# Mutating a minibinder against Moraxella hemagglutinin

The target is hemagglutinin from Moraxella, possibly a single domain of it.

Target sequence: MWVHNADCCGVRVDGTTHGNQRFHERGFTQEKVNDIVNNYSEKGYQPGGLTVYVKKKQDSSYDVIIVNKDGQLVTAVGGNESKTNLPNRRAVMRMLNNNGGFSGVPLD

Starting binder sequence: NEEFEDLSPAERILSLINKILMKIIEIIHKIILKIAKKILSPKKFKIIKKKANNIYNYLQSIIIDSTIDLQFEIQKLEKKLNQ

A model of the two together, with the target as the first chain:
């Protein structure tokens, strides 16, 4: 199977033990991550070949995932039971401005 | 603009630390691959490149995820102090 980016075949949740633990603690599943990649509201980029998917949920809160150039999950932020809750788009942008930005064009 | 002014002084320091750490791992990764390409056979280089890429991806993930966690902790603490 040719898996070279998250847009094609989903995101691999296997990049690190650290990321995997946080992923579960924040209420994410592989299925939810795949849903975000396929049904995002906004997509942007960060230095280092990173892609950022932003999804506005039906309750108007947000989920954000960051995927590296090898298609691995870097982090997932939001979730229902996470202390990293994103209640609105301003919170999303505050988090991204502090961590790599949100560019409309690929970087690196 | 408004997005730039949202960050507290502590968050701005964290953002700077994140940028520095991300740059350091990028530079080290590039230097290691450049040297390995020069001194190793193609077979050995392929093996080292794969291992170096895995380490880089791991460190990148830790730095990014930890920065996000710390930012939320800073916001929580600052909200408490402003009560």
């Amino acid at each position: 199977m040719w898996v070279h980016n998250a847009d094609c075949c989903g995101v691999r949740v296997d990049g690190t033990t650290h990321g995997n633990q946080r992923f579960h603690e924040r209420g994410f599943t592989q299925e939810k991550v795949n849903d975000i990649v396929n049904n995002y509201s906004e997509k942007g980029y960060q230095p280092g070949g990173l892609t950022v998917y932003v999804k506005k949920k039906q309750d108007s809160s947000y989920d954000v995932i960051i995927v590296n150039k090898d298609g691995q999950l870097v982090t997932a932020v939001g979730g229902n039971e996470s202390k990293t809750n994103l209640p609105n788009r301003r919170a999303v942008m505050r988090m991204l401005n502090n961590n790599g930005g949100f560019s409309g064009v690929p970087l690196d | 603009n408004e997005e730039f002014e949202d960050l507290s002084p502590a968050e701005r320091i964290l953002s700077l630390i994140n940028k520095i750490l991300m740059k350091i791992i990028e530079i080290i990764h590039k230097i290691i691959l450049k040297i390995a390409k020069k001194i190793l056979s193609p077979k050995k280089f392929k093996i080292i490149k794969k291992k170096a890429n895995n380490i880089y991806n791991y460190l990148q993930s830790i730095i990014i995820d930890s920065t996000i966690d710390l930012q939320f902790e800073i916001q929580k603490l600052e909200k408490k102090l402003n009560q």

All structures and effects on binding described here are computer predictions, not laboratory measurements.

## Helix 2 and the N-terminal loop

The first variant combines I64N and F72N in the binder's second helix. In the parent, the best design so far, I64 rests against target V74 and makes a backbone hydrogen bond with target N99, while F72 lies across target V77, T84 and L86. Computed binding goes down sharply. N64 still touches V74 but loses the hydrogen bond, and N72 trades the whole patch for a hydrogen bond to the backbone of target K83. Small polar side chains probably cover these largely nonpolar surfaces poorly, though the cost cannot be divided between the mutations. The parent stays.

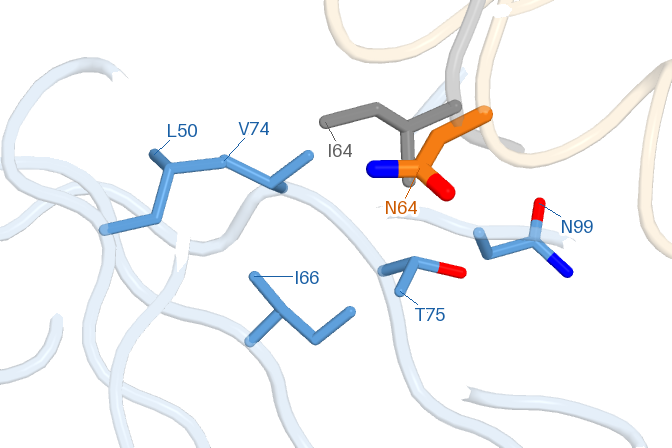
I64N beside target L50, I66, V74, T75 and N99, with the old side chain in gray, the new one in orange and target residues in blue. Here and below, any dashes link polar atoms that lie close in one sampled model; the text goes by what most predictions agree on, which may be fewer bonds.

E3P alters the binder's N-terminal loop, where E3 only grazes target N97. The modelled interaction is essentially unchanged. Proline makes no lasting contact, and there seems to have been little here to lose. The mutation is not kept.

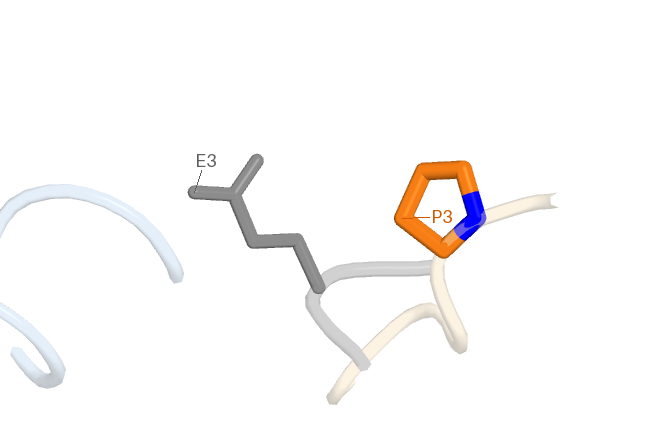
E3P, with the old binder laid onto the new pose and no target residue near enough to draw.

Next come N57R and I64S, both in helix 2. N57 hydrogen-bonds to target D70 and Q72, and I64 contacts target V74 and N99. This variant is expected to be a much weaker binder. R57 reaches target N68 and keeps a bond to Q72 but not D70, while S64 bonds to N99 and leaves V74. Binder D65 also loses its salt bridge to target R22. Both large losses so far put a polar residue at position 64, which suggests that isoleucine matters, although neither isolates it. The parent is retained.

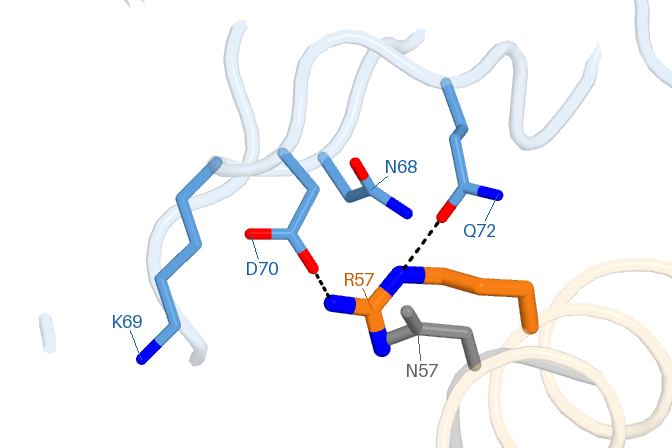
N57R with target N68, K69, D70 and Q72.

E3K and Q75I are made together, at a loop residue that brushes target N97 and a helix 2 residue that leans on target R94. Computed binding holds steady. Each replacement keeps the old contact, so position 75 may simply need some carbon to set against the long arginine side chain. Neither mutation is adopted.

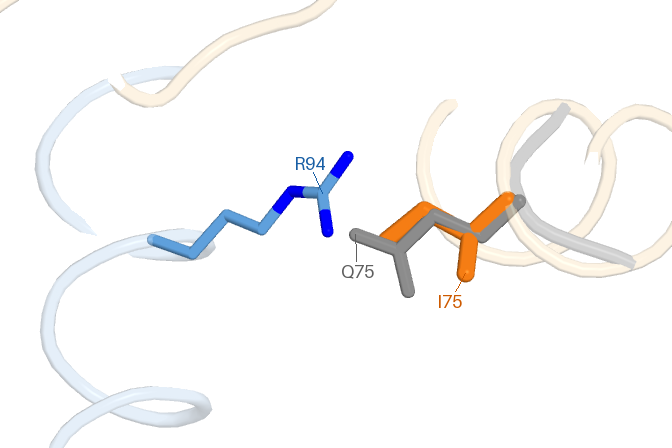
Q75I next to target R94.

Another variant pairs Y56E with Q71E. Y56 skims target G48 and K69, whereas Q71 sits against target N98 and hydrogen-bonds to both N98 and the backbone of target R94. The modelled interface deteriorates markedly. E56 gains a salt bridge to K69, and E71 touches target M95 and N98, but the bond to the R94 backbone disappears, as do those from binder N18 and I64 to target N99. Unlike glutamine, a charged glutamate cannot donate a hydrogen bond to a backbone carbonyl, and it is costly to bury. That may explain the loss, though Y56E could contribute. Both are discarded.

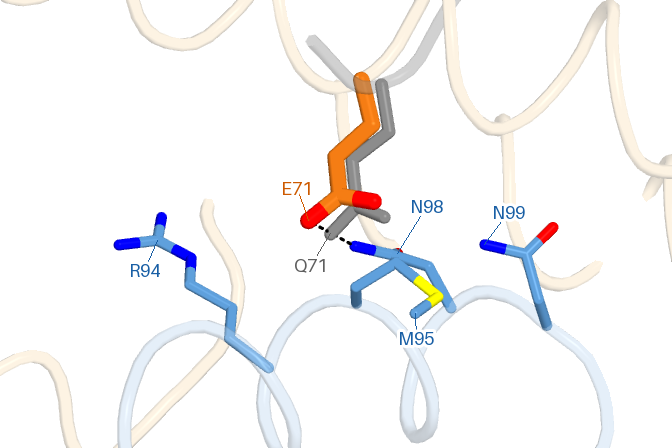
Q71E among target R94, M95, N98 and N99.

## The middle and far end of helix 2

F72L, made alone, replaces the ring that spans target V77, T84 and L86. The modelled interaction gets weaker. Of those residues, leucine reaches only T84, so being hydrophobic is apparently not enough: the site seems to need the breadth of the ring. F72 stays.

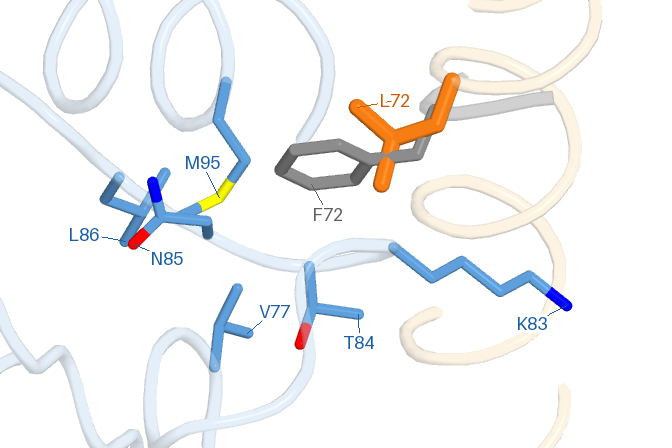
F72L facing target V77, K83, T84, N85, L86 and M95.

Y56H changes the tyrosine that lightly touches target G48 and K69. Computed binding hardly moves. Histidine has no stable partner on the target, which suggests that the tyrosine's contacts add little. The parent is unchanged.

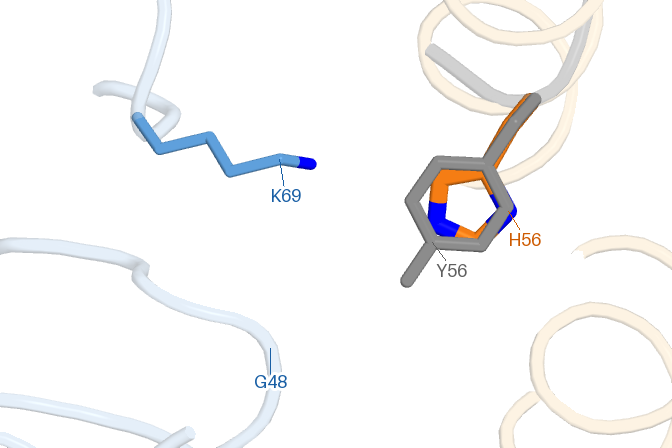
Y56H near target G48 and K69.

With E73F, a large hydrophobic residue replaces a glutamate that only brushes target K83. The modelled interface is about as good as before. F73 finds no steady contact, and a ring presumably helps little without a surface to lie on. It is not carried forward.

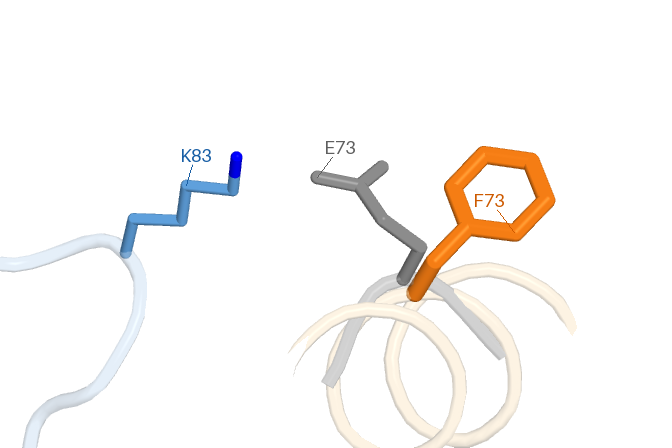
E73F near target K83.

F72N appears again, now with Q75W, changing the residues that cover the target's V77, T84 and L86 patch and its R94. The result is expected to be a weaker binder. W75 lies against R94, but N72 only grazes target K83 and T84. Given the result for F72L, the missing phenylalanine is the likely cause, and any benefit from tryptophan fails to offset it. The parent stands.

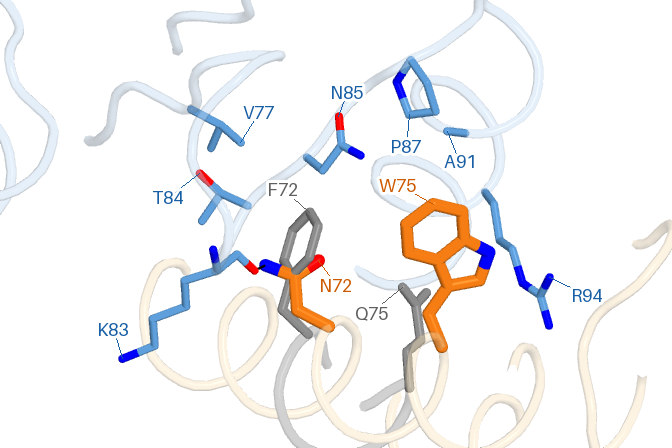
F72N and Q75W with target V77, K83, T84, N85, P87, A91 and R94.

I62F mutates a helix 2 residue that rests on target H18. Computed binding goes up. The phenylalanine only just touches H18, and binder Y58 and I64 lose contacts with target T16 and N99, respectively, so the contacts do not explain the gain. One possibility is that removing a beta-branched side chain lets the helix settle more favorably. This variant becomes the parent.

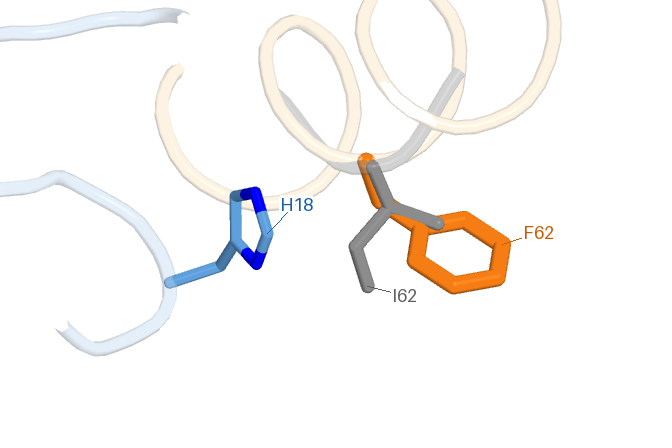
I62F beside target H18.

## The loop and the helix face opposite H18 and M95

E5S and E73R are introduced together. In the current parent, loop residue E5 forms salt bridges with target R90 and R94, and E73 skims target K83. The modelled interaction stays much the same. Neither new residue holds a contact, so those salt bridges look dispensable, perhaps because water competes well for charges on an exposed loop. The parent is kept.

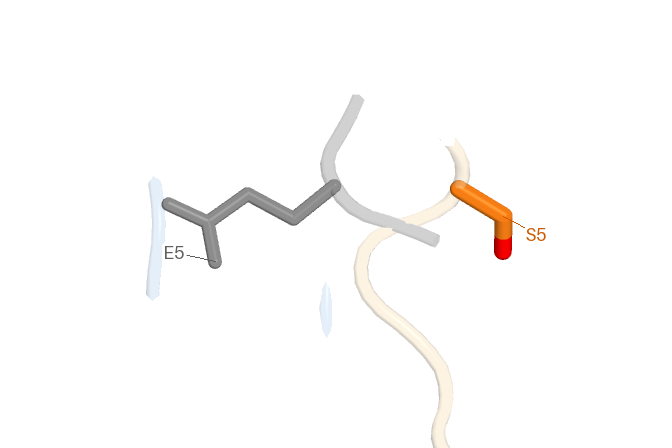
E5S, with the old binder superimposed on the new pose and no target residue close enough to show.

The next variant carries Y58I and I68F in helix 2. Y58 lies against target H18, and I68 nestles among target V77, M95 and N99. The modelled interface deteriorates. I58 touches target T16 instead of H18, while F68 keeps the old partners and adds target I66 and T75. Binder Q75 loses its contact with target R94. The larger ring may crowd its site, or the tyrosine may be missed; either way, wider contact does not guarantee a better prediction. Both mutations are dropped.

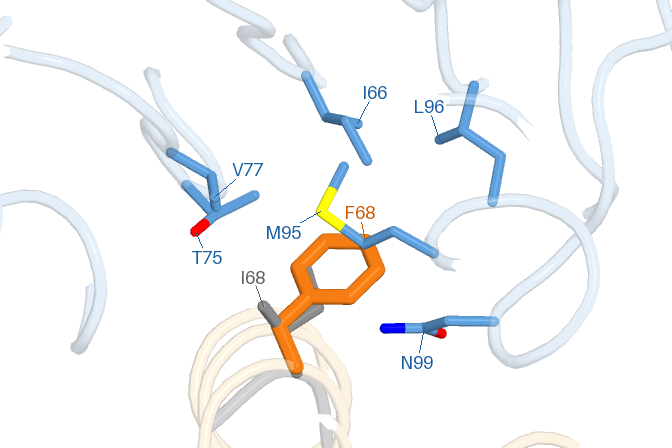
I68F surrounded by target I66, T75, V77, M95, L96 and N99.

E3N is combined with Q71G. In this parent, E3 forms a salt bridge with target R89, and Q71 hydrogen-bonds to target N98 and the backbone of target R94. The variant is expected to be a stronger binder. N3 and G71 only graze target N97 and N98, respectively, but neighboring residues gain contacts: binder S15 bonds to the N97 backbone, and binder N18 and I64 settle against target N99. Removing the side chain at 71 may let both helices approach this stretch more closely. Earlier mutations at position 3 made little difference, which points toward Q71G without isolating it. Both mutations pass into the new parent.

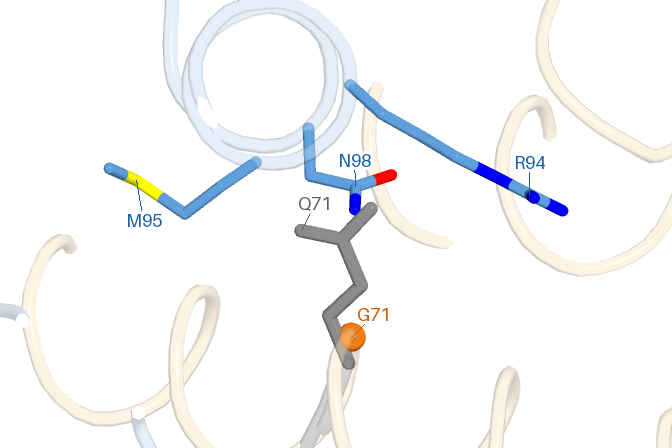
Q71G opposite target R94, M95 and N98.

K49M and F72M follow. K49 has no steady contact with the target, while F72 now covers target M95 as well as V77, T84 and L86. Computed binding goes down. M49 also stays clear of the target, and M72 retains only T84. As with leucine, a hydrophobic chain seems unable to stand in for the flat ring, although K49M could have an indirect effect. The parent remains.

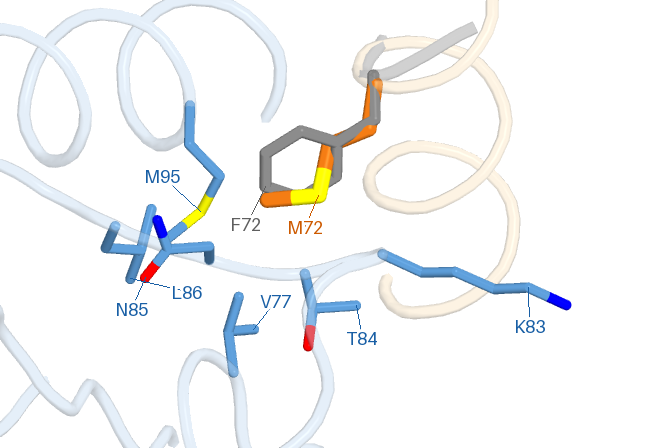
F72M with target V77, K83, T84, N85, L86 and M95.

## Contacts with H18, N99 and L50

F62Y adds a hydroxyl to the ring that now rests on target H18. Computed binding is about level. Tyrosine keeps the contact, and its hydroxyl appears to find no partner. F62 is retained.

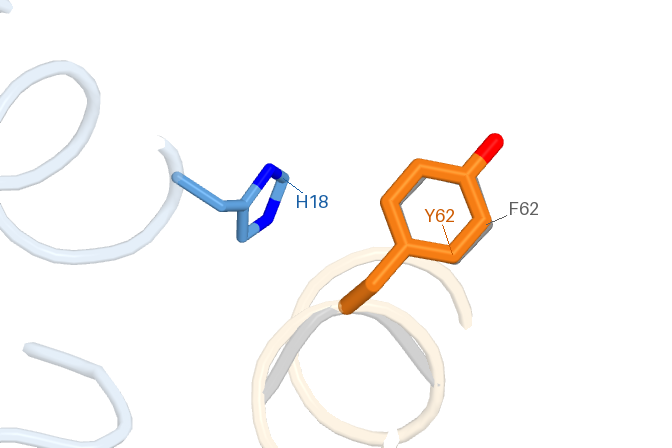
F62Y beside target H18.

S15T, in helix 1, is paired with I68T. S15 bonds to the backbone of target N97 and touches target N98, while I68 contacts target V77, M95 and N99. The modelled interface neither improves nor deteriorates appreciably. T15 hydrogen-bonds to N98, and T68 gives up V77 but stays on M95 and bonds to N99. Threonine is branched like isoleucine, and its new hydrogen bond may make up for the lost packing. The parent carries on.

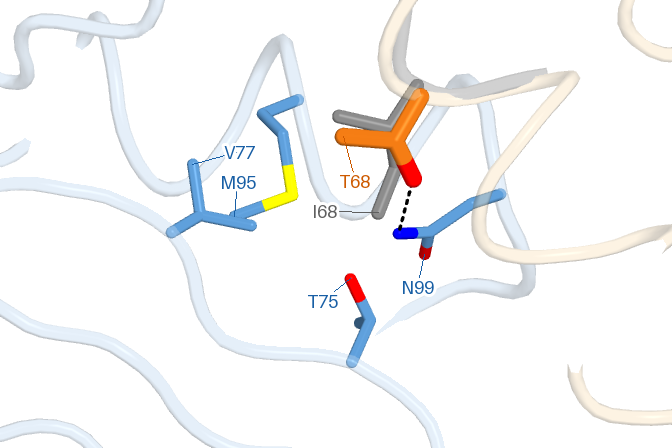
I68T among target T75, V77, M95 and N99.

F62A removes the ring that lies against target H18. The modelled interaction is practically the same. Even alanine touches H18, so the earlier gain from I62F probably owes little to aromatic stacking. Alanine, phenylalanine and tyrosine all lack isoleucine's beta branch, which fits the idea that losing it helped, though the contacts cannot confirm this. The parent keeps F62.

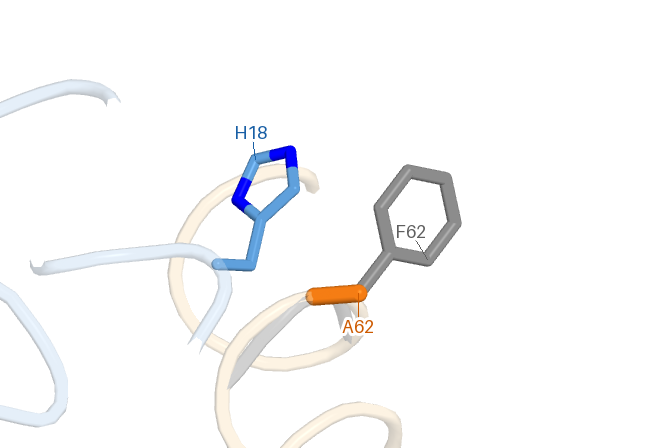
F62A next to target H18.

Q60R changes a helix 2 residue that hydrogen-bonds to the backbone of target G48 and rests on target L50. Computed binding shows no real change. Arginine preserves the hydrogen bond and loses the L50 contact, which therefore seems minor. The mutation is not adopted.

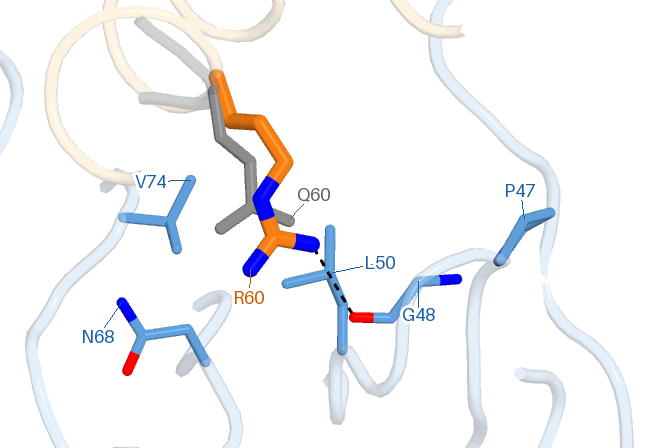
Q60R with target P47, G48, L50, N68 and V74.

## The whole interface

The best design carries E3N, I62F and Q71G. It is expected to be a stronger binder than the starting design, and its interface is predicted with confidence.

Final binder sequence: NENFEDLSPAERILSLINKILMKIIEIIHKIILKIAKKILSPKKFKIIKKKANNIYNYLQSFIIDSTIDLGFEIQKLEKKLNQ

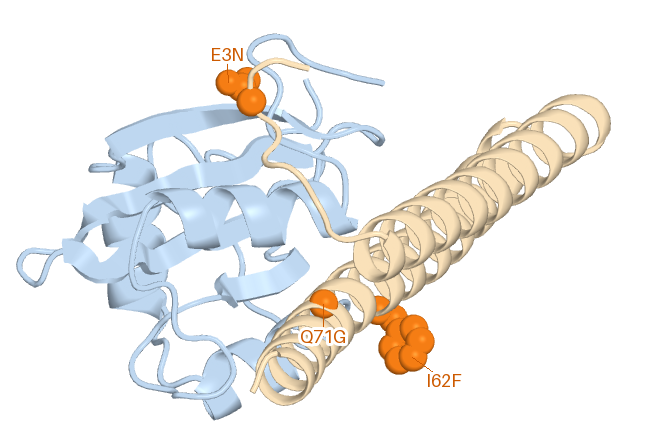
The final complex, with the target in pale blue, the binder in pale orange and the side chains that differ from the start as orange spheres.

The predictions favor a binder that lays helix 2 along the target with nonpolar side chains at positions 64, 68 and 72. The clearest preference is for phenylalanine at 72, covering target V77, T84, L86 and M95; every variant with leucine, methionine or asparagine there has lower computed binding. Isoleucine at 64 appears to suit target V74. Position 68 accepts isoleucine or, alongside S15T, threonine, while the variant with phenylalanine fares worse.

Polar contacts surround this core. Binder D65 and D69 pair with target R22 and R26, S61 bonds to the target backbone at H18, G19 and V74, and E11 pairs with target R94. These residues are never mutated, so their value is inferred from the structures alone. Binder N57 bonds to target D70 and Q72, and binder S15 and N18 hold the target's N97 to N99 stretch, where glycine at binder position 71 seems to allow a close fit. At position 62, phenylalanine is favored over isoleucine, and tyrosine or alanine does about as well as phenylalanine.

The predictions argue against losing the ring at 72 and, less certainly because the mutations come in pairs, against small polar residues at 64 and a negative charge at 71. Binder positions 3, 5, 56, 60, 73 and 75 each tolerate substitution, with no evident gain from doing so alone.